# Reworking an antibody Fv against an ArsR family regulator from Thermoprotei

Target, an ArsR family transcriptional regulator (possibly one domain of it): MDLKEVIIWLSKHDAKFINARRLAQQFNITTHLAGKILRELRKLGYVSVYRKRRGRFTIYKVERFKTD

Starting Fv, VH and VL: VH: QVQLQESGPGLVKPSETLSLTCTVSGGSISSPGVFWGWIRQPPGKGLEWIGSILYSGNTFYNPSLKSRVTISVDTSKNQFSLKMNSMTAADTAVYYCARLQRIINVEKEKISLVMGPYWGQGTLVTVSS VL: QSALTQPPSVSGAPGQRVAISCTGSSANFGDSNAVHWYQQLPRTAPKLLIYGSNKRPSGVPDRFSGSQSGTSASLVITGLQPEDEADYFCQSSDWSKGNVVFGTGTKVTVL

The two are predicted to dock like this:
Amino acid sequence: MDLKEVIIWLSKHDAKFINARRLAQQFNITTHLAGKILRELRKLGYVSVYRKRRGRFTIYKVERFKTD
Amino acid sequence: QVQLQESGPGLVKPSETLSLTCTVSGGSISSPGVFWGWIRQPPGKGLEWIGSILYSGNTFYNPSLKSRVTISVDTSKNQFSLKMNSMTAADTAVYYCARLQRIINVEKEKISLVMGPYWGQGTLVTVSS
Amino acid sequence: QSALTQPPSVSGAPGQRVAISCTGSSANFGDSNAVHWYQQLPRTAPKLLIYGSNKRPSGVPDRFSGSQSGTSASLVITGLQPEDEADYFCQSSDWSKGNVVFGTGTKVTVL
Repeated sequence: MDLKEVIIWLSKHDAKFINARRLAQQFNITTHLAGKILRELRKLGYVSVYRKRRGRFTIYKVERFKTD
Repeated sequence: QVQLQESGPGLVKPSETLSLTCTVSGGSISSPGVFWGWIRQPPGKGLEWIGSILYSGNTFYNPSLKSRVTISVDTSKNQFSLKMNSMTAADTAVYYCARLQRIINVEKEKISLVMGPYWGQGTLVTVSS
Repeated sequence: QSALTQPPSVSGAPGQRVAISCTGSSANFGDSNAVHWYQQLPRTAPKLLIYGSNKRPSGVPDRFSGSQSGTSASLVITGLQPEDEADYFCQSSDWSKGNVVFGTGTKVTVL
């Protein structure tokens, strides 16, 4: 599983929101690794922070891009 | 219609710092997934990407220029800026700002950044004593 | 980092076909990257001509076409017109780093 796989999956399934728990379940990875992946996707502009709540997984909005 | 306009001095002395600002109008600089970029072109020569910034403040730099380049964003003014230290005659160029857009082809699994359609008009910066 | 390689110039008579190659290393090109093309008329900013390797934005005549295979891309102009005399640049990017690389540029001369 690599970062490109996650980006393509989010786009293919027209996901609007994502968090580390849901990503971890989809790719059979730890929530720590899923959180790291989402933070990297945020740095690259693929997702943005939608909601932060203490003691809960950050909810990211998946950004819409021009599709081919 | 989004428009971009460069502003700043046209003349810089050797060893000094270039400072340019790009003003975005007709749209918001706070657009998630959009990159704001600086490109330069020495007279009669090709295009060179300098760097880009997301409105969140995350920056991306051409590795060959990274040591002397800083790009920043001011969302309250709808502007982004370029600073380039230690200017030399080789840095004489037309400087453009541009919007970069990400394109994803899900079926072919291709991901890219494309410049435009919104470019600034360009501003000539001459480095001379 | 390294610019994409393009021929410095190509020429053709009105109505003819010209082709411009764009070649990168495996680091700049690959199955994951798309190539874009820009037209630059004298003393103007570049204009997007082809994106996503082969797509034309609205307003670009269908005599302009693009293709990509492996580490190479091509821009083809059929039915060459005097107004096509310009510089043409290819461009690629790295999806995982946000880096952008331009080609060295090709001057098209209409004879």

Residues are numbered straight along each chain, not by an antibody scheme. Nothing here was measured in a lab: the structures and the binding effects were both computed by a prediction model.

## The site

The modelled patch on the target combined a greasy strip with a lot of charge. Leu3, Lys4, Ile7, Ile8, Ser11 and Lys12 lay along one helix. Arg42, Lys43 and Leu44 closed another, leading into Gly45 and Tyr46. The chain's last residues, Phe65 to Asp68, formed a further edge.

CDR-H3 of VH did most of the work. Arg102 hydrogen-bonded to Tyr46 and to the backbone of Leu44, Ile111 sat against Ile7, Ile8 and Tyr46, and Ile104 and Asn105 followed the tail. In VL, Trp95 covered Leu3, Lys4 and Ile7. Each mutant below is compared with the working design, meaning the best one so far.

## CDR-H3 along the target's tail, with CDR-L2 and CDR-H2

The first mutant was VH I104T + VL G52S. With both edits on the binder, predicted affinity decreased relative to the working design. Ile104 had rested against Ser11 and Phe65 while its backbone paired with Lys66 and Asp68. Thr104 kept the backbone pairing but lost both side-chain contacts, probably because it is smaller and more polar. In CDR-L2, Ser52 gained a hydrogen bond to Asp68, which evidently wasn't enough to compensate. The starting design stayed in place.

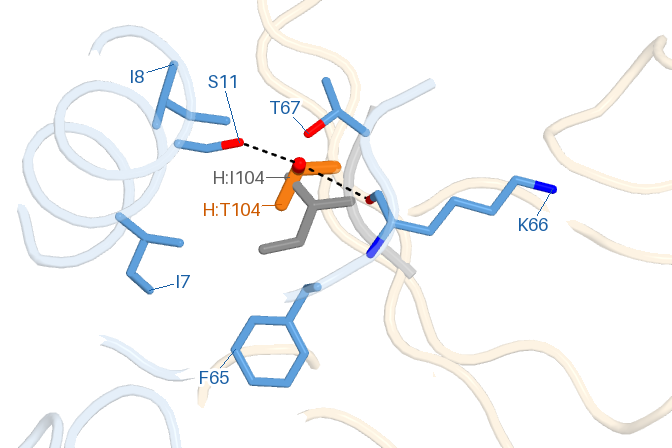
Close-up of VH I104T near target residues Ile7, Ile8, Ser11, Phe65, Lys66 and Thr67, with the old side chain gray, the new one orange and the target blue. Each close-up shows one of several predicted models, with close polar atoms joined by dashes; the text goes by what most predictions agree on, which may be fewer bonds.

Next came VH F60W + VH N105P. Predicted binding was weakened severely relative to the working design. Phe60, in CDR-H2, had covered target Leu44, and Asn105 had hydrogen-bonded to Asp68. The model could not place the mutant reliably, so there are no new contacts to interpret. Proline's rigid backbone may have disturbed CDR-H3, but the larger Trp60 could equally be at fault. Neither edit was kept.

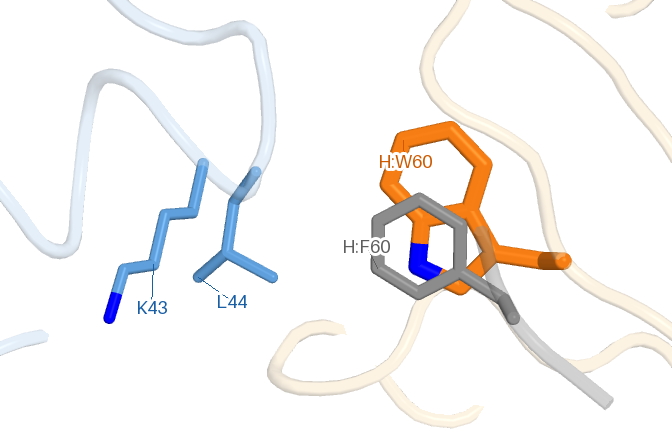
Close-up of VH F60W with target Lys43 and Leu44.

The third mutant paired VH N105Y with VL S96T. Binding-wise, it was predicted to be impaired. Tyr105 still lay against Asp68 but no longer hydrogen-bonded to it, and the loss of that polar contact is a plausible part of the cost. Nearby, Val106 let go of Ser11 and Ile111 of Tyr46. Residue 96 in CDR-L3 only grazed Leu44 both before and after, so it explains little. The working design was unchanged.

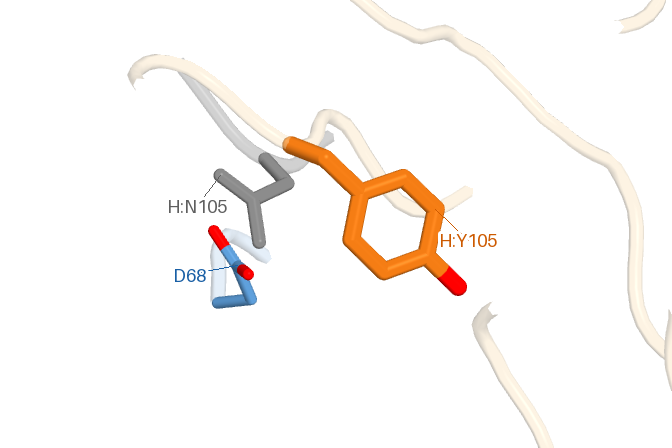
Close-up of VH N105Y with target Asp68.

## The inner part of CDR-H3, with CDR-L3

VH I111L + VL S96L went in next. Swapping in this pair left what was predicted to be a weaker binder of the target. Ile111 had touched Ile7, Ile8 and Tyr46; Leu111 reached Lys4 and Ile7 instead. The two side chains are equally greasy, so the likelier issue is shape: leucine branches at a different point and did not fill the same space. Leu96 made only marginal contact with Leu3 and Leu44. Ile111 and Ser96 both stayed.

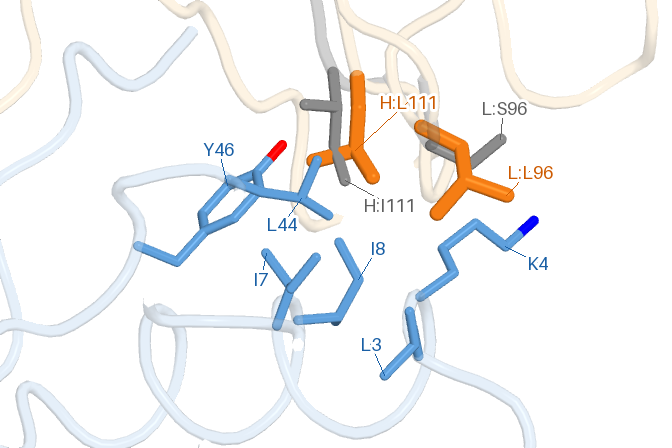
Close-up of VH I111L and VL S96L with target Leu3, Lys4, Ile7, Ile8, Leu44 and Tyr46.

It was VH R102E + VL S96Y whose consequences were computed next: predicted binding worsened by a large margin. Arg102 had held Tyr46 and the backbone of Leu44 through hydrogen bonds while lying against Tyr46 and Phe65. Glu102 reverses the charge, which probably cost those contacts, although the model gave no dependable placement for this mutant. Tyr96 could have contributed too. Arg102 remained.

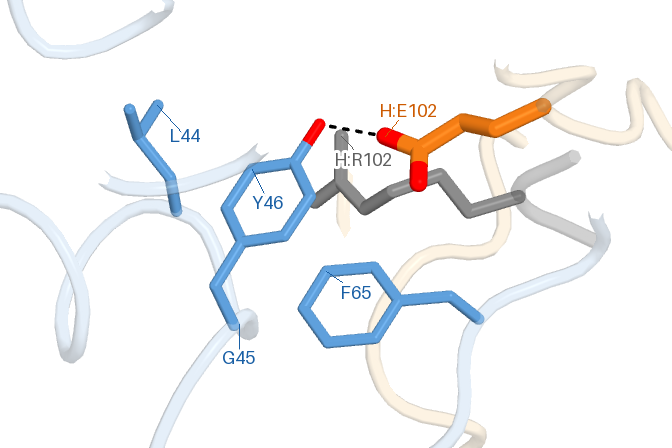
Close-up of VH R102E with target Leu44, Gly45, Tyr46 and Phe65.

The following mutant carried VH I103F + VH E109D. Incorporating the two edits greatly reduced predicted affinity. Ile103 had sat on Lys66 and Asp68, and Phe103 made only glancing contact with them. Asp109 kept the backbone hydrogen bond to Lys4 but traded its contact with Ile8 for one with Lys4. Aspartate has the same charge as glutamate on a shorter side chain, which may be why it missed Ile8. The two effects can't be separated, and neither edit went forward.

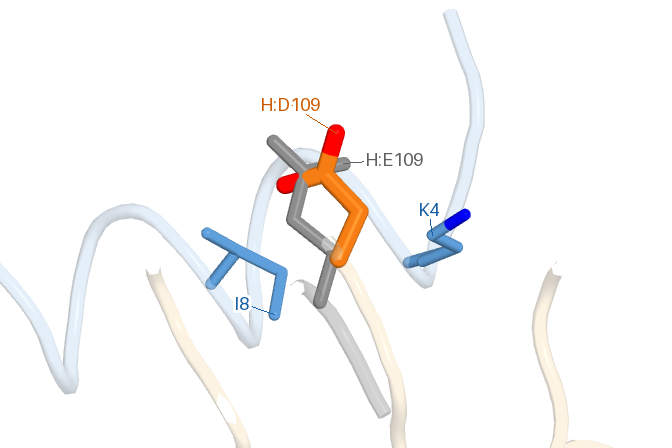
Close-up of VH E109D with target Lys4 and Ile8.

Position 102 came up again in VH R102K + VL S96N. With these edits on the binder, predicted affinity decreased relative to the working design. Lys102 kept much of the old role, bonding to the backbones of Leu44 and Gly45 and touching Tyr46 and Phe65. What it lost was the hydrogen bond to Tyr46, which may matter, since lysine has fewer hydrogen-bonding groups than arginine. Asn96 still only brushed Leu44. Arg102 kept its place.

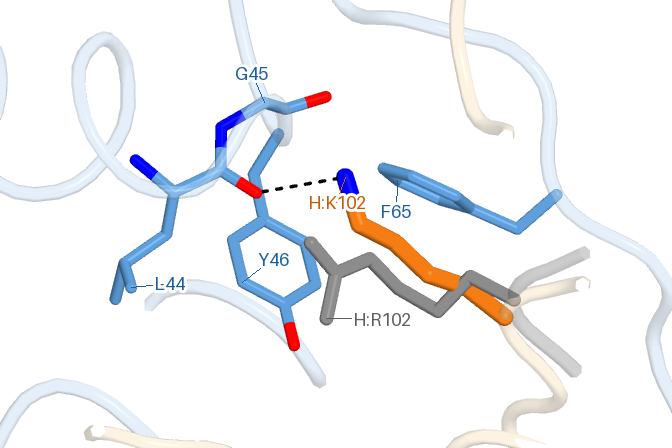
Close-up of VH R102K with target Leu44, Gly45, Tyr46 and Phe65.

## CDR-L3 over the first helix, with CDR-H2 and CDR-H3

VH N58D + VL W95L changed both sides of the interface. Predicted binding was weakened relative to the working design. Asn58, in CDR-H2, had hydrogen-bonded to the backbone of Lys43; Asp58 formed a salt bridge with Arg42 instead. On the VL side, Trp95 had covered Leu3, Lys4 and Ile7, with its own backbone bonded to Tyr46. Leu95 lost all of that and merely skimmed Leu44 and Tyr46. Losing the broad aromatic ring is a reasonable suspect, but Asp58 was never tested alone. Both original residues stayed.

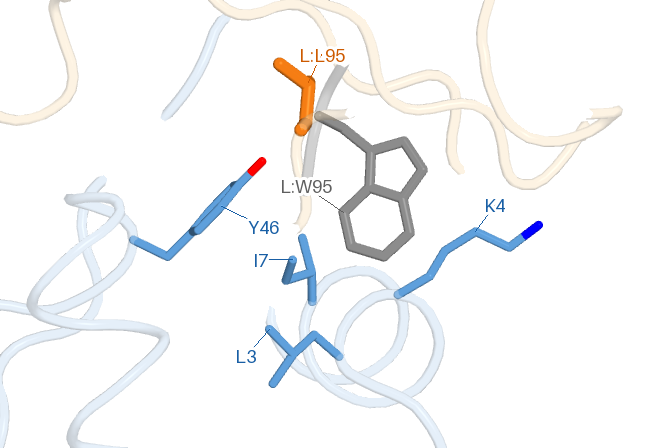
Close-up of VL W95L with target Leu3, Lys4, Ile7 and Tyr46.

The next mutant combined VH I104V + VL W95Y. Binding-wise, it was predicted to be improved. Val104 kept its contact with Phe65 and its backbone pairing with Lys66, while losing Ser11 and the pairing with Asp68. Tyr95 stayed on Leu3 and Lys4, kept its backbone bond to Tyr46, and added a hydrogen bond to Asp2. Tyrosine is aromatic and also carries a hydroxyl, which probably suits a spot that is part greasy, part charged. The edits weren't separated, so both were carried into the new working design.

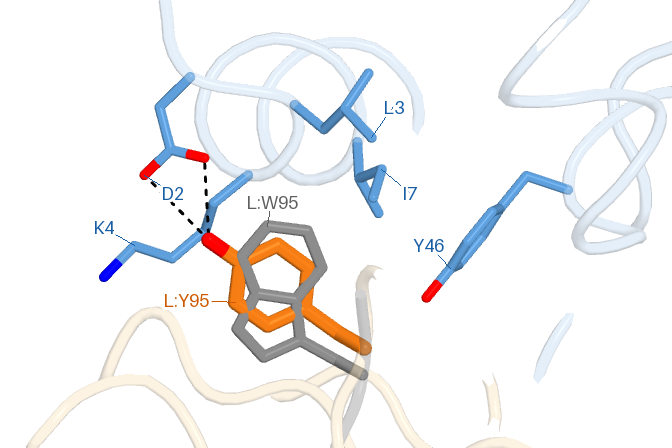
Close-up of VL W95Y with target Asp2, Leu3, Lys4, Ile7 and Tyr46.

On that background came VH E109W + VL Y95L. Swapping in these edits left what was predicted to be a far weaker binder of the target. Glu109 had touched Ile8 and bonded to Lys4 through its backbone, and Tyr95 had the contacts just described. The mutant had no trustworthy modelled interface. Trp109 removes a negative charge next to Lys4, and Leu95 removes an aromatic ring, so either could be responsible. Glu109 and Tyr95 were retained.

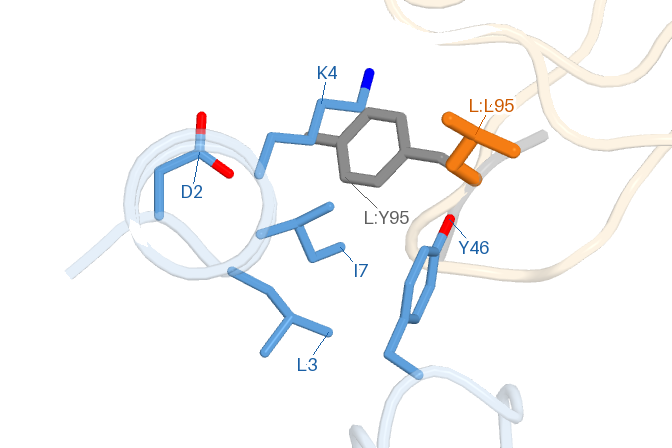
Close-up of VL Y95L with target Asp2, Leu3, Lys4, Ile7 and Tyr46.

## CDR-H1 beside CDR-H3, and CDR-L3 again

VH F35H + VH R102H placed two histidines near Leu44. The consequence was that predicted binding improved. Phe35, in CDR-H1, had made only slight contact with Leu44, whereas His35 hydrogen-bonded to its backbone. His102 kept Arg102's bonds to Tyr46 and the Leu44 backbone, gave up Phe65, and paired backbone to backbone with Lys66. Histidine is polar and can hydrogen-bond, which probably suits both places, though the edits were only tested together. Both joined the working design.

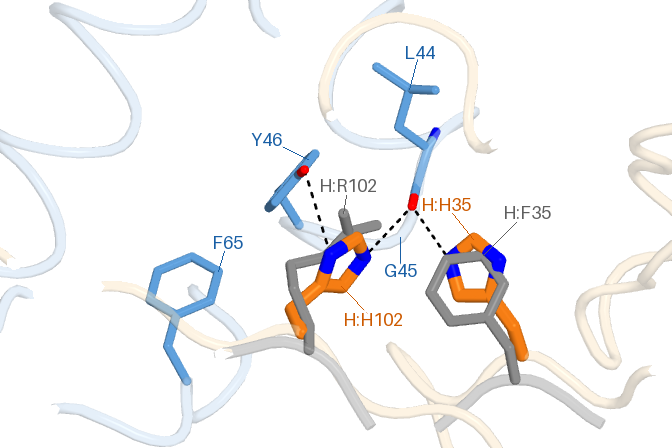
Close-up of VH R102H and VH F35H with target Leu44, Gly45, Tyr46 and Phe65.

Leucine returned at position 111 in VH I111L + VL Y95F. Incorporating the pair reduced predicted affinity. Leu111 again lost Ile8 and Tyr46, keeping Lys4 and Ile7. Phe95 gained Ile7 but lost the hydrogen bond to Asp2, as expected without a hydroxyl, and the backbone bond to Tyr46 went as well. Both edits cost contacts, so the blame can't be divided. The working design held its place.

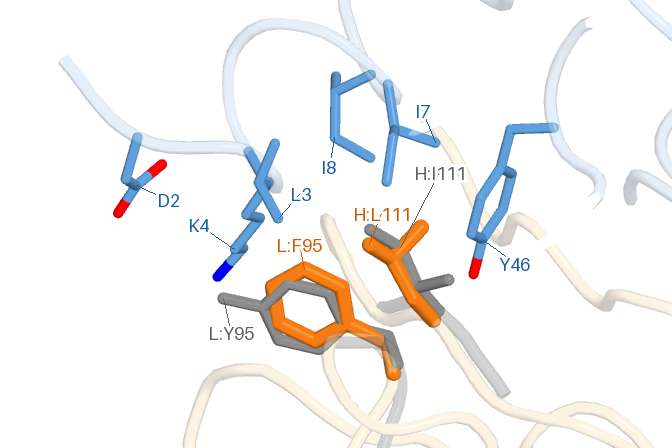
Close-up of VL Y95F and VH I111L with target Asp2, Leu3, Lys4, Ile7, Ile8 and Tyr46.

VH N105R + VL Y95I followed. With these on the binder, predicted affinity decreased sharply relative to the working design. Residue 105 only grazed Ile8 and Asp68, whether asparagine or arginine. Ile95 lost Asp2, Leu3, Lys4 and the backbone bond to Tyr46, and contacts to Lys4 from VH Glu109 and VL Ser32 disappeared too. A greasy but non-aromatic residue again seemed a poor stand-in for Tyr95, though Arg105 isn't cleared. Neither edit was adopted.

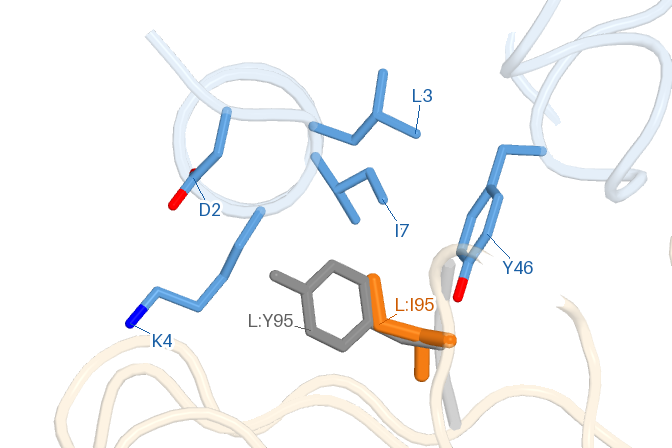
Close-up of VL Y95I with target Asp2, Leu3, Lys4, Ile7 and Tyr46.

## CDR-H2 at the second helix, and the middle of CDR-H3

In VH L54N + VH E109I, one edit sat in CDR-H2 and the other in CDR-H3. Predicted binding was weakened drastically relative to the working design. Leu54 had lightly touched the stretch from Arg42 to Gly45, and Asn54 gained a hydrogen bond to the backbone of Lys43. Ile109 touched Lys4 and Ile8 but lost the backbone bond to Lys4. It also removed a negative charge beside that lysine, a likely part of the penalty. Leu54 and Glu109 stayed.

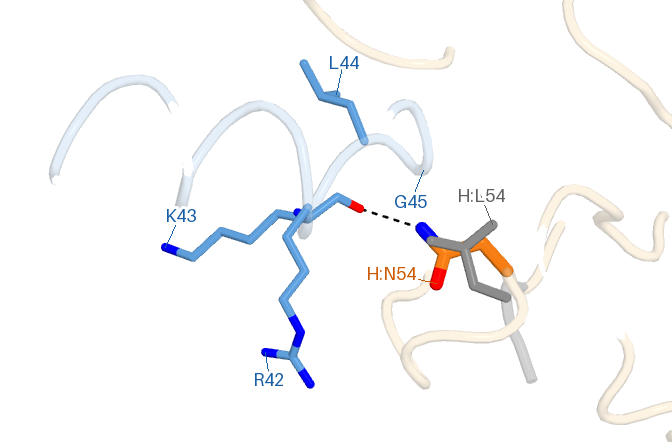
Close-up of VH L54N with target Arg42, Lys43, Leu44 and Gly45.

VH N58S + VH H102L was next. Binding-wise, this mutant was predicted to be impaired. Ser58 preserved the hydrogen bond to the Lys43 backbone. Leu102 touched Tyr46 and Phe65 but had lost the hydrogen bonds to Tyr46 and Leu44, as expected of a side chain with no polar group. His35 also lost its bond to Leu44. The contacts point towards Leu102, without proving it. His102 stayed.

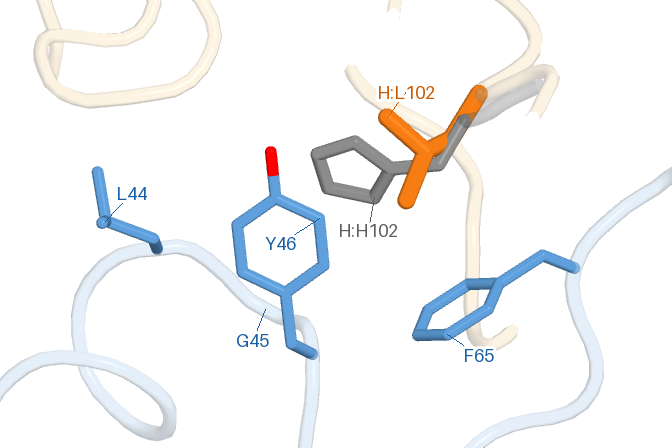
Close-up of VH H102L with target Leu44, Gly45, Tyr46 and Phe65.

The same leucine appeared in VH H102L + VH V104H. Swapping in this pair left what was predicted to be a much weaker binder of the target. Val104 had been resting on Ser11 and Phe65, and the model could not settle on a placement for the mutant. His104 puts a polar ring where a small greasy side chain had been, which may have added to the loss from Leu102. The working design was not altered.

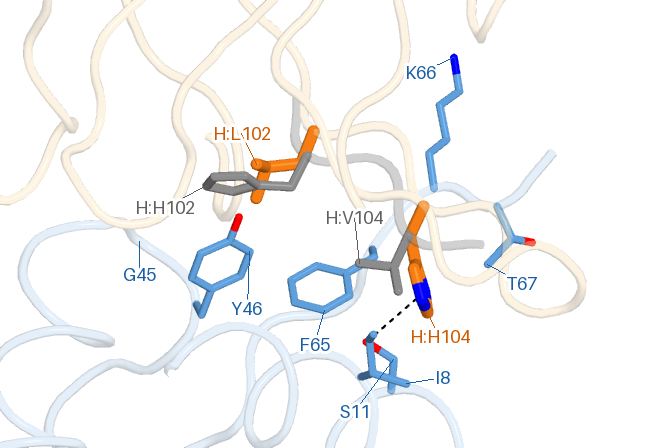
Close-up of VH V104H and VH H102L with target Ile8, Ser11, Gly45, Tyr46, Phe65, Lys66 and Thr67.

## The outer edge: CDR-H1 and CDR-H3

The mutant here was VH S31I + VH N105D, and its computed consequence was that binding improved. Ser31 had no steady contact, and Ile31 just reached Phe65. Asp105 only grazed Ile8 and no longer met Asp68. The larger changes were in neighboring residues: Val34 and Gln101 settled on Phe65, and Val104 reached Ile7. The direct contacts of the two edits don't explain the gain, and the pair wasn't split. Both were carried forward.

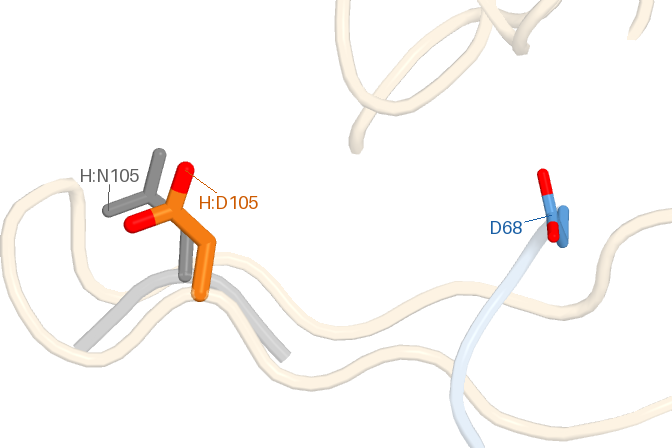
Close-up of VH N105D with target Asp68.

## The finished design

That last mutant was the overall best, with predicted binding far stronger than the starting design's. It carried VH S31I + F35H + R102H + I104V + N105D and VL W95Y.

Final Fv, VH and VL: VH: QVQLQESGPGLVKPSETLSLTCTVSGGSISIPGVHWGWIRQPPGKGLEWIGSILYSGNTFYNPSLKSRVTISVDTSKNQFSLKMNSMTAADTAVYYCARLQHIVDVEKEKISLVMGPYWGQGTLVTVSS VL: QSALTQPPSVSGAPGQRVAISCTGSSANFGDSNAVHWYQQLPRTAPKLLIYGSNKRPSGVPDRFSGSQSGTSASLVITGLQPEDEADYFCQSSDYSKGNVVFGTGTKVTVL

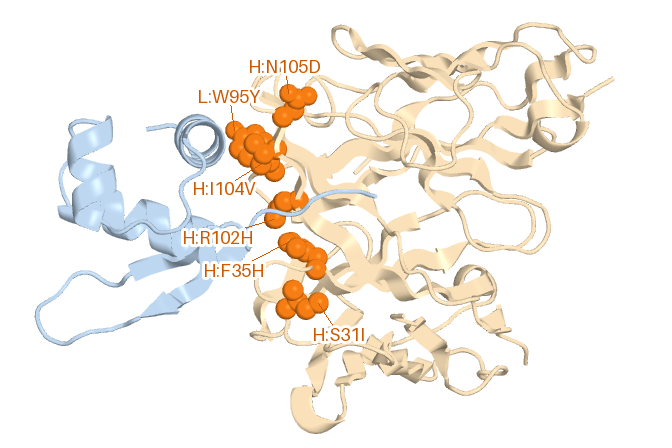
The whole final complex, with the target pale blue, the binder pale orange and the side chains that differ from the start shown as orange spheres.

## What this target wants from a binder

Around Leu44 and Tyr46, the predictions favored polar side chains that can hydrogen-bond. At VH 102 histidine did best, in company with His35, while glutamate, lysine and leucine all came with losses. Asn58 supported this area by holding the Lys43 backbone.

Over the first helix, they favored an aromatic residue with a hydroxyl at VL 95. Leucine, isoleucine and phenylalanine there all belonged to weaker mutants, always with a second edit present. At VH 111, isoleucine was preferred to leucine in both comparisons. Glu109 is best left alone, since aspartate, tryptophan and isoleucine each coincided with a large predicted loss.

Along the tail, a small greasy residue suited VH 104, where valine was in a better mutant and threonine and histidine in worse ones. VH 105 is less clear: aspartate came with a gain and proline, tyrosine and arginine with losses, but the contacts don't say why.

The pattern to avoid is losing polar groups near Tyr46, aromatic cover over Leu3 and Lys4, or the negative charge beside Lys4. Because every mutant paired two edits, these are predicted preferences, and single-edit versions would be the natural next check.